Scientist: The target is a Bacteroidota polyol:NADP oxidoreductase, possibly one domain of it: MQKSFYLNQENLSLLPANVIRPTYNRNDITTTIVHIGVSNFHRSHQAYYTNELMNKYGFTDCGICGIDLLDSDRKIYSILKDQDGLYTLITKQPNGVNRIKIIGSIVEYFFAPENPVAVIEKMATQHTSHHLNHRRRWISPQ

The starting minibinder has 66 residues: MKIKKLTFEELKKLWEDIAKEIHEEAEKNGTEVYIGDELKVEIKNGKVKLTFKDPESPFDEEEIEF

Folding the sequences together gives this model.
């Protein structure tokens, strides 16, 4: 049997057992955080940390609504949106073993050029929090 | 109703605590963390191939096979 697909919420169960996936049910997650700028820094920090908290403690009301405002974000937005906000984080060990983790903490995701009404409505709710951070990466290899 | 609503201050403290654990573990084990982002999965004859693609650099991709 042969099949090929891109990651999304529906096909998480098809991944090999050694891929770590969310232990929480993303359908039970409500958004409390509105984050402007779903950057590499956000995905390697706040979104990653939130995913780990949900895996470890089972919180259900700390989901992230990501919002991208700039046309320059269109490519990353399209790819991550097609994955239902899921993305991969890879840890590389000195012995060459890779650990693959699916991050699912971004449960809503909007793009202002595509859907400005949804962005305005979401920002008008009491999901108040944002961190625009100019830092590019969590830890750079030297 | 077993789930409490977190205040933002509680969430920030939890982020700080778990970030510290993650950083300490990474330093202890000498691990590096990368964002792989887009994931393509291919299943053929019971074998699974995972392709990770950085959407900001379409020529930088990695493959893992099982």
């Amino acid at each position: 049997m042969q099949k090929s697909f891109y990651l999304n919420q529906e096909n998480l169960s098809l991944l090999p057992a050694n891929v770590i996936r969310p232990t929480y049910n993303r359908n039970d997650i409500t958004t409390t955080i509105v984050h402007i700028g779903v950057s590499n820094f956000h995905r390697s920090h706040q979104a990653y940390y939130t995913n780990e908290l949900m895996n470890k403690y089972g919180f259900t009301d700390c989901g992230i609504c990501g919002i991208d405002l700039l046309d320059s974000d269109r490519k990353i937005y399209s790819i991550l949106k097609d994955q239902d906000g899921l993305y991969t984080l890879i840890t590389k060990q000195p012995n060459g073993v890779n650990r693959i983790k699916i991050i699912g903490s971004i449960v809503e995701y909007f793009f202002a050029p595509e859907n400005p009404v949804a962005v305005i409505e979401k920002m008008a709710t009491q999901h108040t929090s944002h961190h625009l951070n100019h830092r590019r990466r969590w830890i750079s290899p030297q | 109703m077993k789930i409490k609503k977190l205040t933002f201050e509680e969430l920030k403290k939890l982020w700080e605590d778990i970030a510290k654990e993650i950083h300490e573990e990474a330093e202890k084990n000498g691990t590096e963390v990368y964002i792989g982002d887009e994931l393509k999965v291919e299943i053929k004859n019971g074998k699974v191939k995972l392709t990770f693609k950085d959407p900001e650099s379409p020529f930088d991709e990695e493959e893992i096979e099982f």

Where does it sit?

Colleague: Its helix lies against target I33, Y49, L53 and F59, while its first strand pairs with target stretches K3 to L7 and T88 to K92. All structures and binding effects here are computed predictions, not measurements. Each design mutates the best binder so far, the template.

Scientist: True or false: L to K at position 14, Y to D at 34 and I to V at 43 would cost some binding.

Colleague: False; predicted binding is retained, and the template stays. Binder K14 trades target L53 for Y57, and D34 forms a salt bridge with target K92. Both strand positions keep their backbone hydrogen bonds, which may explain the tolerance.

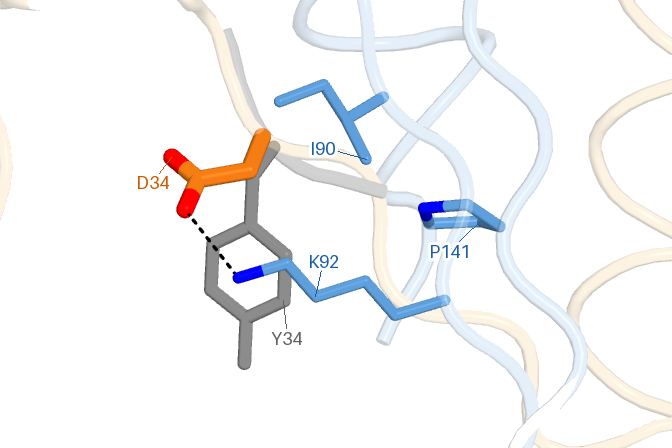
Y to D at position 34, old side chain gray and new orange, with target I90, K92 and P141 in blue. Dashes in these pictures mark polar contacts in a single prediction; the discussion ignores those that don't recur across predictions.

Scientist: Would you expect L to F at position 11, L to Y at 14 and F to L at 66 to destabilise the complex?

Colleague: No, it is predicted to be stabilised, and this becomes the template. Binder F11 adds target L53 and L132, Y14 adds target Y57, and L66 keeps the old contacts. The larger rings plausibly cover this hydrophobic patch better, though no mutation is isolated.

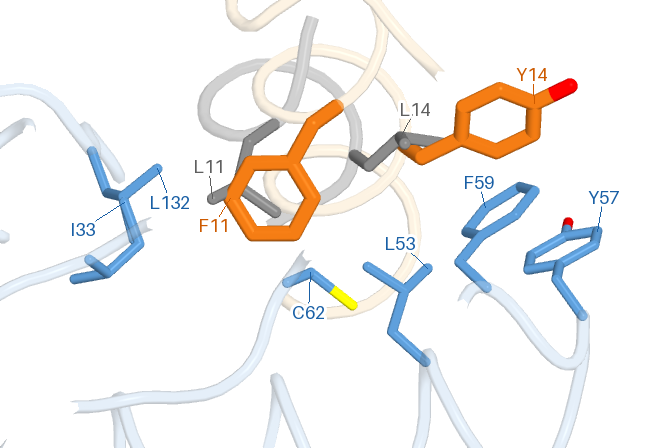
L to F at position 11 and L to Y at 14, with target I33, L53, Y57 and L132.

Scientist: Would Y to M at position 14, H to I at 23 and D to W at 37 help or hurt?

Colleague: Neither, really, in the model, so the template stands. Binder M14 loses target L53, and I23 leaves target W138 for Y49 and R135. Binder W37 exchanges a salt bridge to target R43 for packing against T88 and I90, perhaps an even trade.

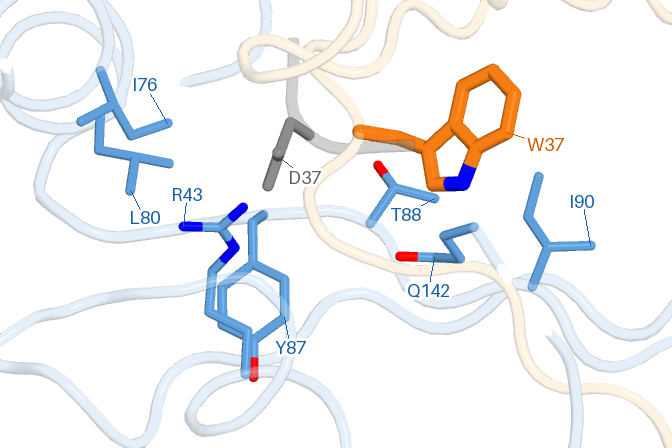
D to W at position 37, with target R43, T88 and I90.

Scientist: Choose one label for I to E at position 35 with E to K at 42: beneficial, detrimental or neutral.

Colleague: Detrimental, by prediction. Binder I35 nestles among target N40, R43, S44, Y87 and L89; glutamate keeps only N40, suggesting that charge suits this pocket poorly. Position 42 only grazes the target either way.

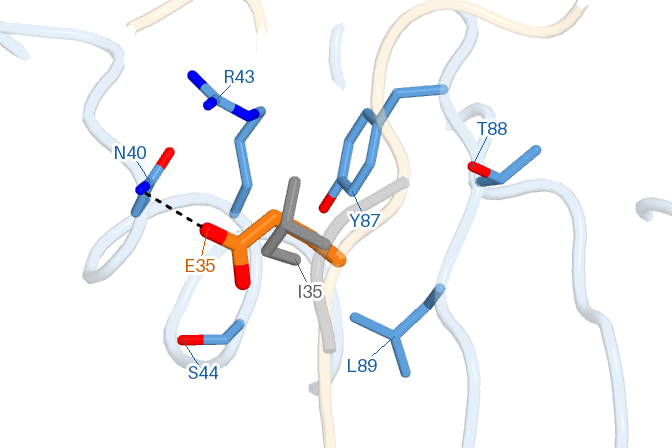
I to E at position 35, with target N40, R43, S44, Y87 and L89.

Scientist: Will A to Y at position 19 and G to Y at 36 let the binder engage more strongly?

Colleague: No, about as strongly in the model, so neither is kept. Binder Y19 touches only target Y49, as alanine does. Binder Y36 adds target I90, but the helix loses a hydrogen bond to target H131.

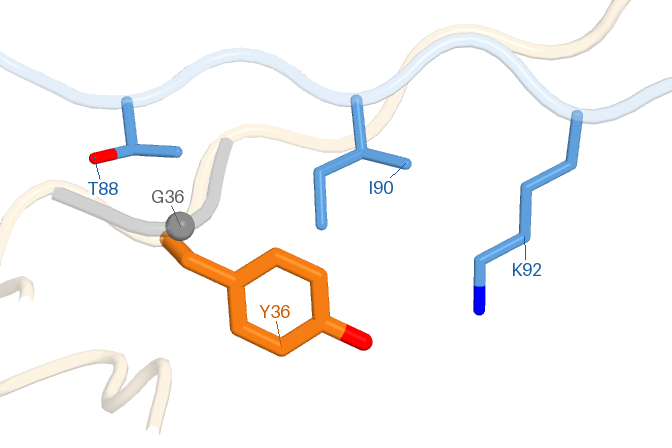
G to Y at position 36, with target T88, I90 and K92.

Scientist: Could G to Y at position 36, K to L at 40 and D to N at 54 boost affinity?

Colleague: Yes, predicted binding rises, making this the template. Binder Y36 adds target I90, L40 keeps target Y6, and N54 brushes target N40. Since Y36 also appears in the previous, neutral design, its companions may matter, perhaps by removing charges near the interface.

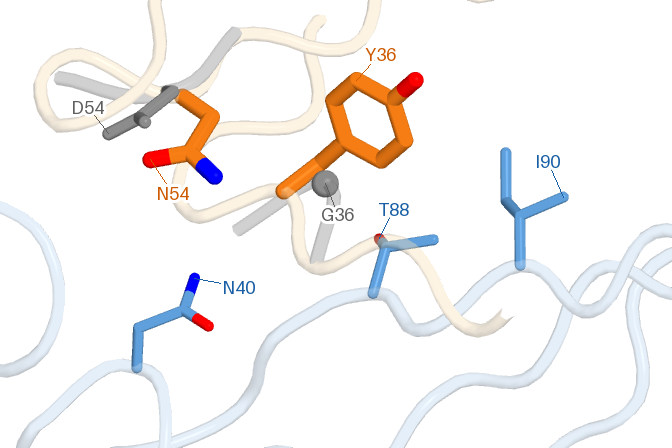
G to Y at position 36 and D to N at 54, with target N40, T88 and I90.

Scientist: True or false: I to R at position 18 and E to Y at 21 would weaken binding.

Colleague: True, binding is predicted to drop. Binder R18 loses target Y49 and puts positive charge beside target K56, while Y21 gives up the salt bridge to that lysine. Repulsion probably replaces attraction.

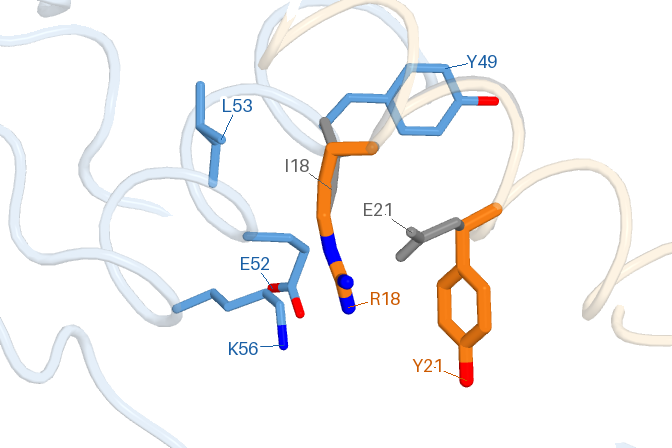
I to R at position 18 and E to Y at 21, with target Y49, L53 and K56.

Scientist: Would F to Q at position 8, F to W at 11 and E to Q at 16 destabilise the complex?

Colleague: Yes, that is the prediction. Binder Q8 leaves target I33, H127 and H131 for H134, and Q16 makes no lasting contact. Binder W11 trades target T32 and L132 for T50, while binder W15 loses its hydrogen bond to that threonine, possibly through crowding.

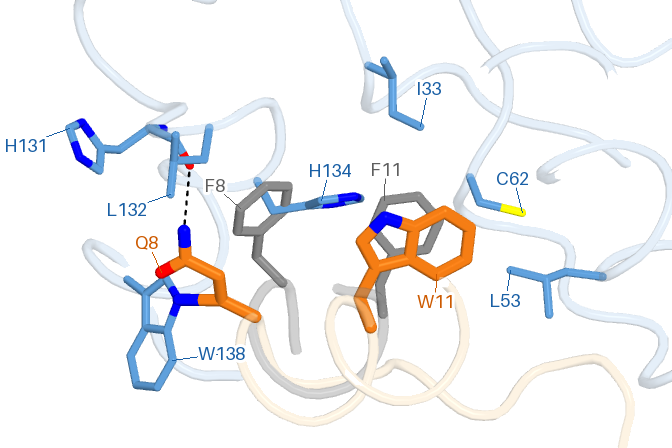
F to W at position 11 and F to Q at 8, with target I33, H131, L132 and H134.

Scientist: Would F to L at position 11 and E to T at 32 help or hurt?

Colleague: Neither, as modelled, and the template stays. Binder L11 keeps only target I33 and C62, while T32 preserves backbone pairing with target K92 and adds S140. A ring at position 11 therefore seems dispensable here.

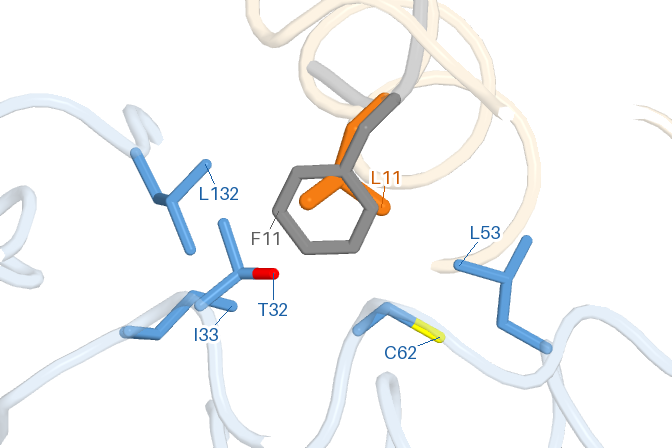
F to L at position 11, with target I33, L53, C62 and L132.

Scientist: Is A to V at position 19 with E to N at 42 beneficial, detrimental or neutral?

Colleague: Detrimental, the model says. Binder V19 still touches target Y49 and N42 stays peripheral, so their contacts explain little. Valine's branching suits helices poorly, which might relate to binder W15 losing its hydrogen bond to target T50.

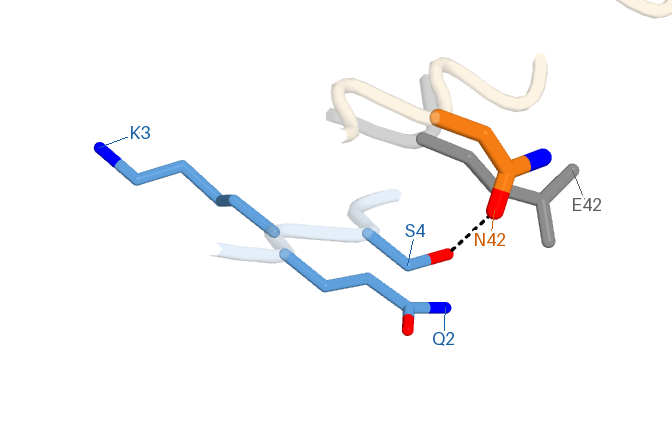
E to N at position 42, with target Q2, K3 and S4.

Scientist: Will E to N at position 16, E to M at 38 and E to R at 42 strengthen engagement?

Colleague: No, it is predicted to weaken. Binder M38 keeps target Y6 and I79, while N16 and R42 gain packing against target W138 and S4, respectively. Those contacts don't explain the decline; losing three negative charges might.

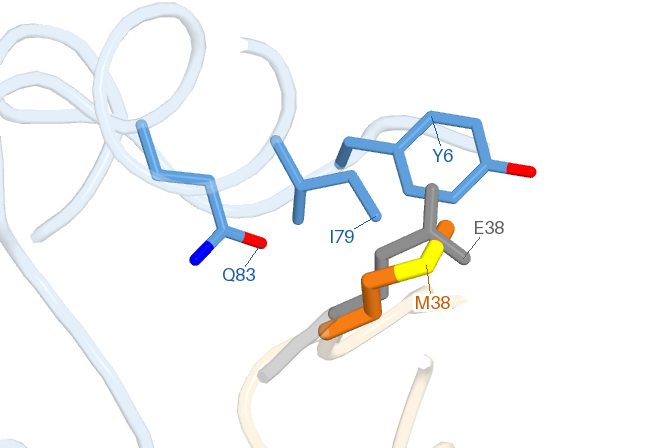
E to M at position 38, with target Y6, I79 and Q83.

Scientist: Could A to Y at position 19 and P to T at 55 boost binding?

Colleague: Yes, computed binding improves, and this becomes the template. Binder Y19 now reaches beyond target Y49 to H134 and R136, and hydrogen-bonds to the R135 backbone. Binder T55 keeps target K75 and I79. The earlier Y19 design lacks that reach, so any benefit from tyrosine seems to depend on context.

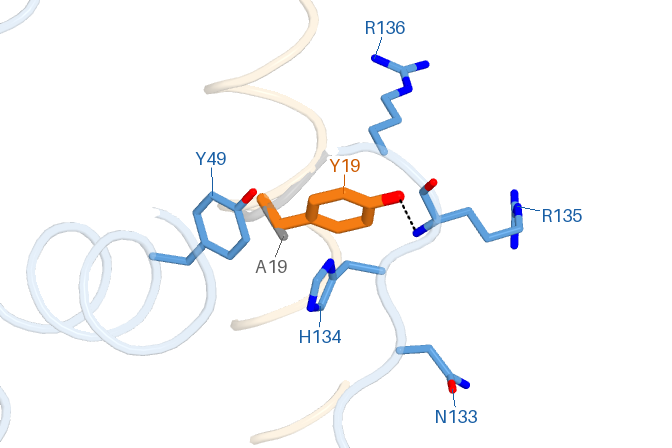
A to Y at position 19, with target Y49, H134, R135 and R136.

Scientist: True or false: D to N at position 37 and E to K at 38 would cost binding.

Colleague: True, modelled binding falls. Binder N37 gains a hydrogen bond to target R43 but loses I79 and L80, while binder K38 keeps the old contacts. Again, removing negative charge from this strand may be unfavorable, although the W37 design tolerates some loss.

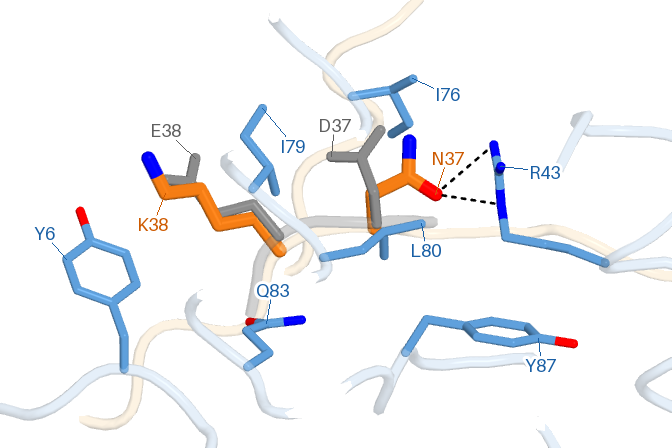
D to N at position 37 and E to K at 38, with target Y6, R43, I79 and L80.

Scientist: Would you expect K to S at position 4 and T to S at 7 to destabilise the complex?

Colleague: No, predicted stability stays level, and the template remains. Binder S4 hydrogen-bonds to target D61, and S7 stays clear of the target. Binder F8 loses its packing, perhaps offsetting the gain.

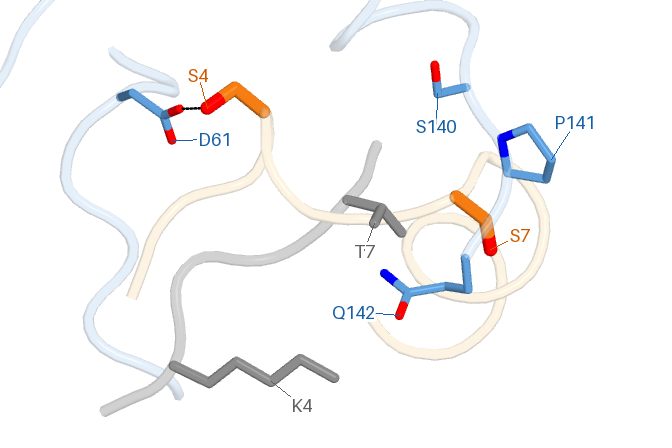
K to S at position 4 and T to S at 7, the old binder overlaid on the new pose, with target D61 and S140 to Q142.

Scientist: Would I to Q at position 18, Y to T at 34 and N to S at 45 help or hurt?

Colleague: Hurt, by prediction. Binder Q18 hydrogen-bonds to target K56 but brings a polar group beside Y49 and L53, possibly a poor exchange. Binder T34 loses packing against target K92 and Q142, and S45 hardly reaches the target.

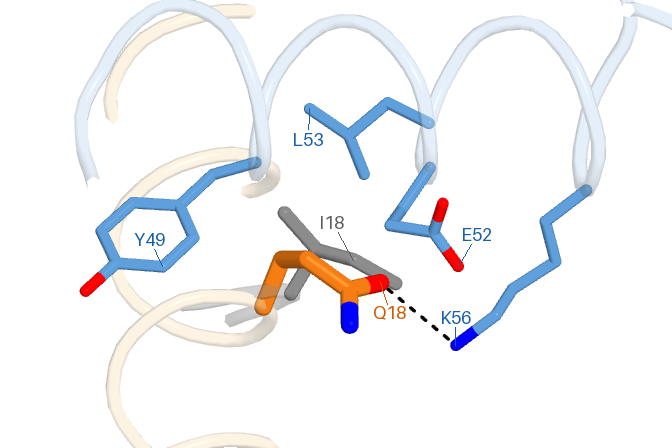
I to Q at position 18, with target Y49, E52, L53 and K56.

Scientist: Which label fits E to I at position 24, Y to Q at 36 and E to D at 56: beneficial, detrimental or neutral?

Colleague: Strongly detrimental in the model. Yet binder I24 loses only a glancing contact, and D56 adds a salt bridge to target R43. Binder Q36 keeps target T88 and I90, losing a backbone hydrogen bond to R43. Binder F8 comes away, but it also does in the neutral serine design. The contacts don't explain so large a drop.

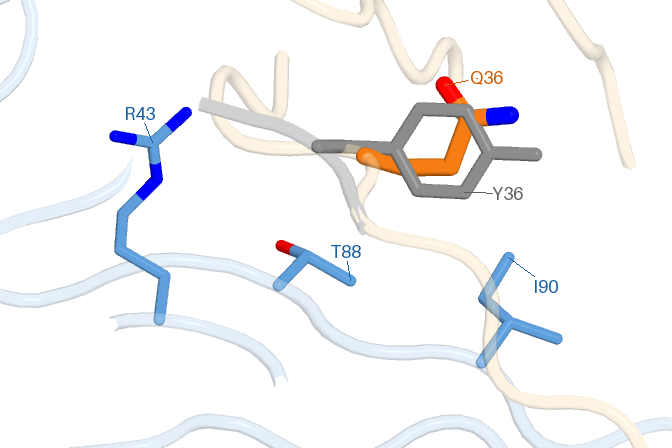
Y to Q at position 36, with target R43, T88 and I90.

Scientist: Will F to L at position 8, A to L at 26 and Y to E at 36 make the binder engage more strongly?

Colleague: No, less strongly, as predicted. Binder L8 loses target I33, H127 and H131, and binder L26 loses target W138. Binder E36 drops the backbone bond to target R43. Binder W15 also sheds contacts, suggesting a less well seated helix.

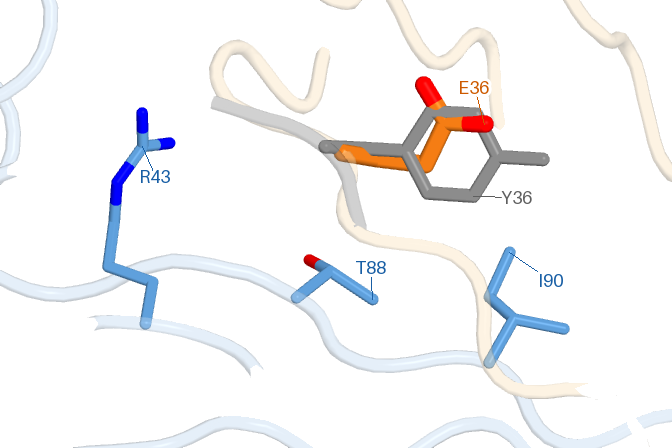
Y to E at position 36, with target R43, T88 and I90.

Scientist: Which design is best overall?

Colleague: The template carrying F11, Y14, Y19, Y36, L40, N54, T55 and L66. It has a confidently modelled interface and is predicted to bind far better than the start: MKIKKLTFEEFKKYWEDIYKEIHEEAEKNGTEVYIYDELLVEIKNGKVKLTFKNTESPFDEEEIEL

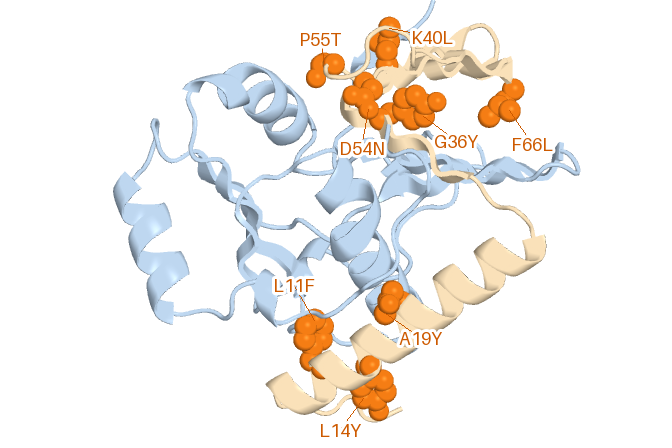
The final complex, target pale blue and binder pale orange, with side chains that differ from the start as orange spheres.

Scientist: What does this target want from a binder?

Colleague: The predictions favor a hydrophobic helix face: phenylalanine or leucine at 11, W15 against target T50, I18 against target Y49 and L53, and Y19 reaching the target loop around R135. Position 14 is more permissive, and binder E21 complements target K56. Along the strand, they favor intact backbone pairing, hydrophobic I35 in its pocket, Y36 over target I90, and glutamates at 38 and 42.

They disfavor charge at 35, polar or positive residues at 18, valine at 19, glutamine or glutamate at 36, and changes that unseat W15. Because the mutations come in groups, each preference remains an inference.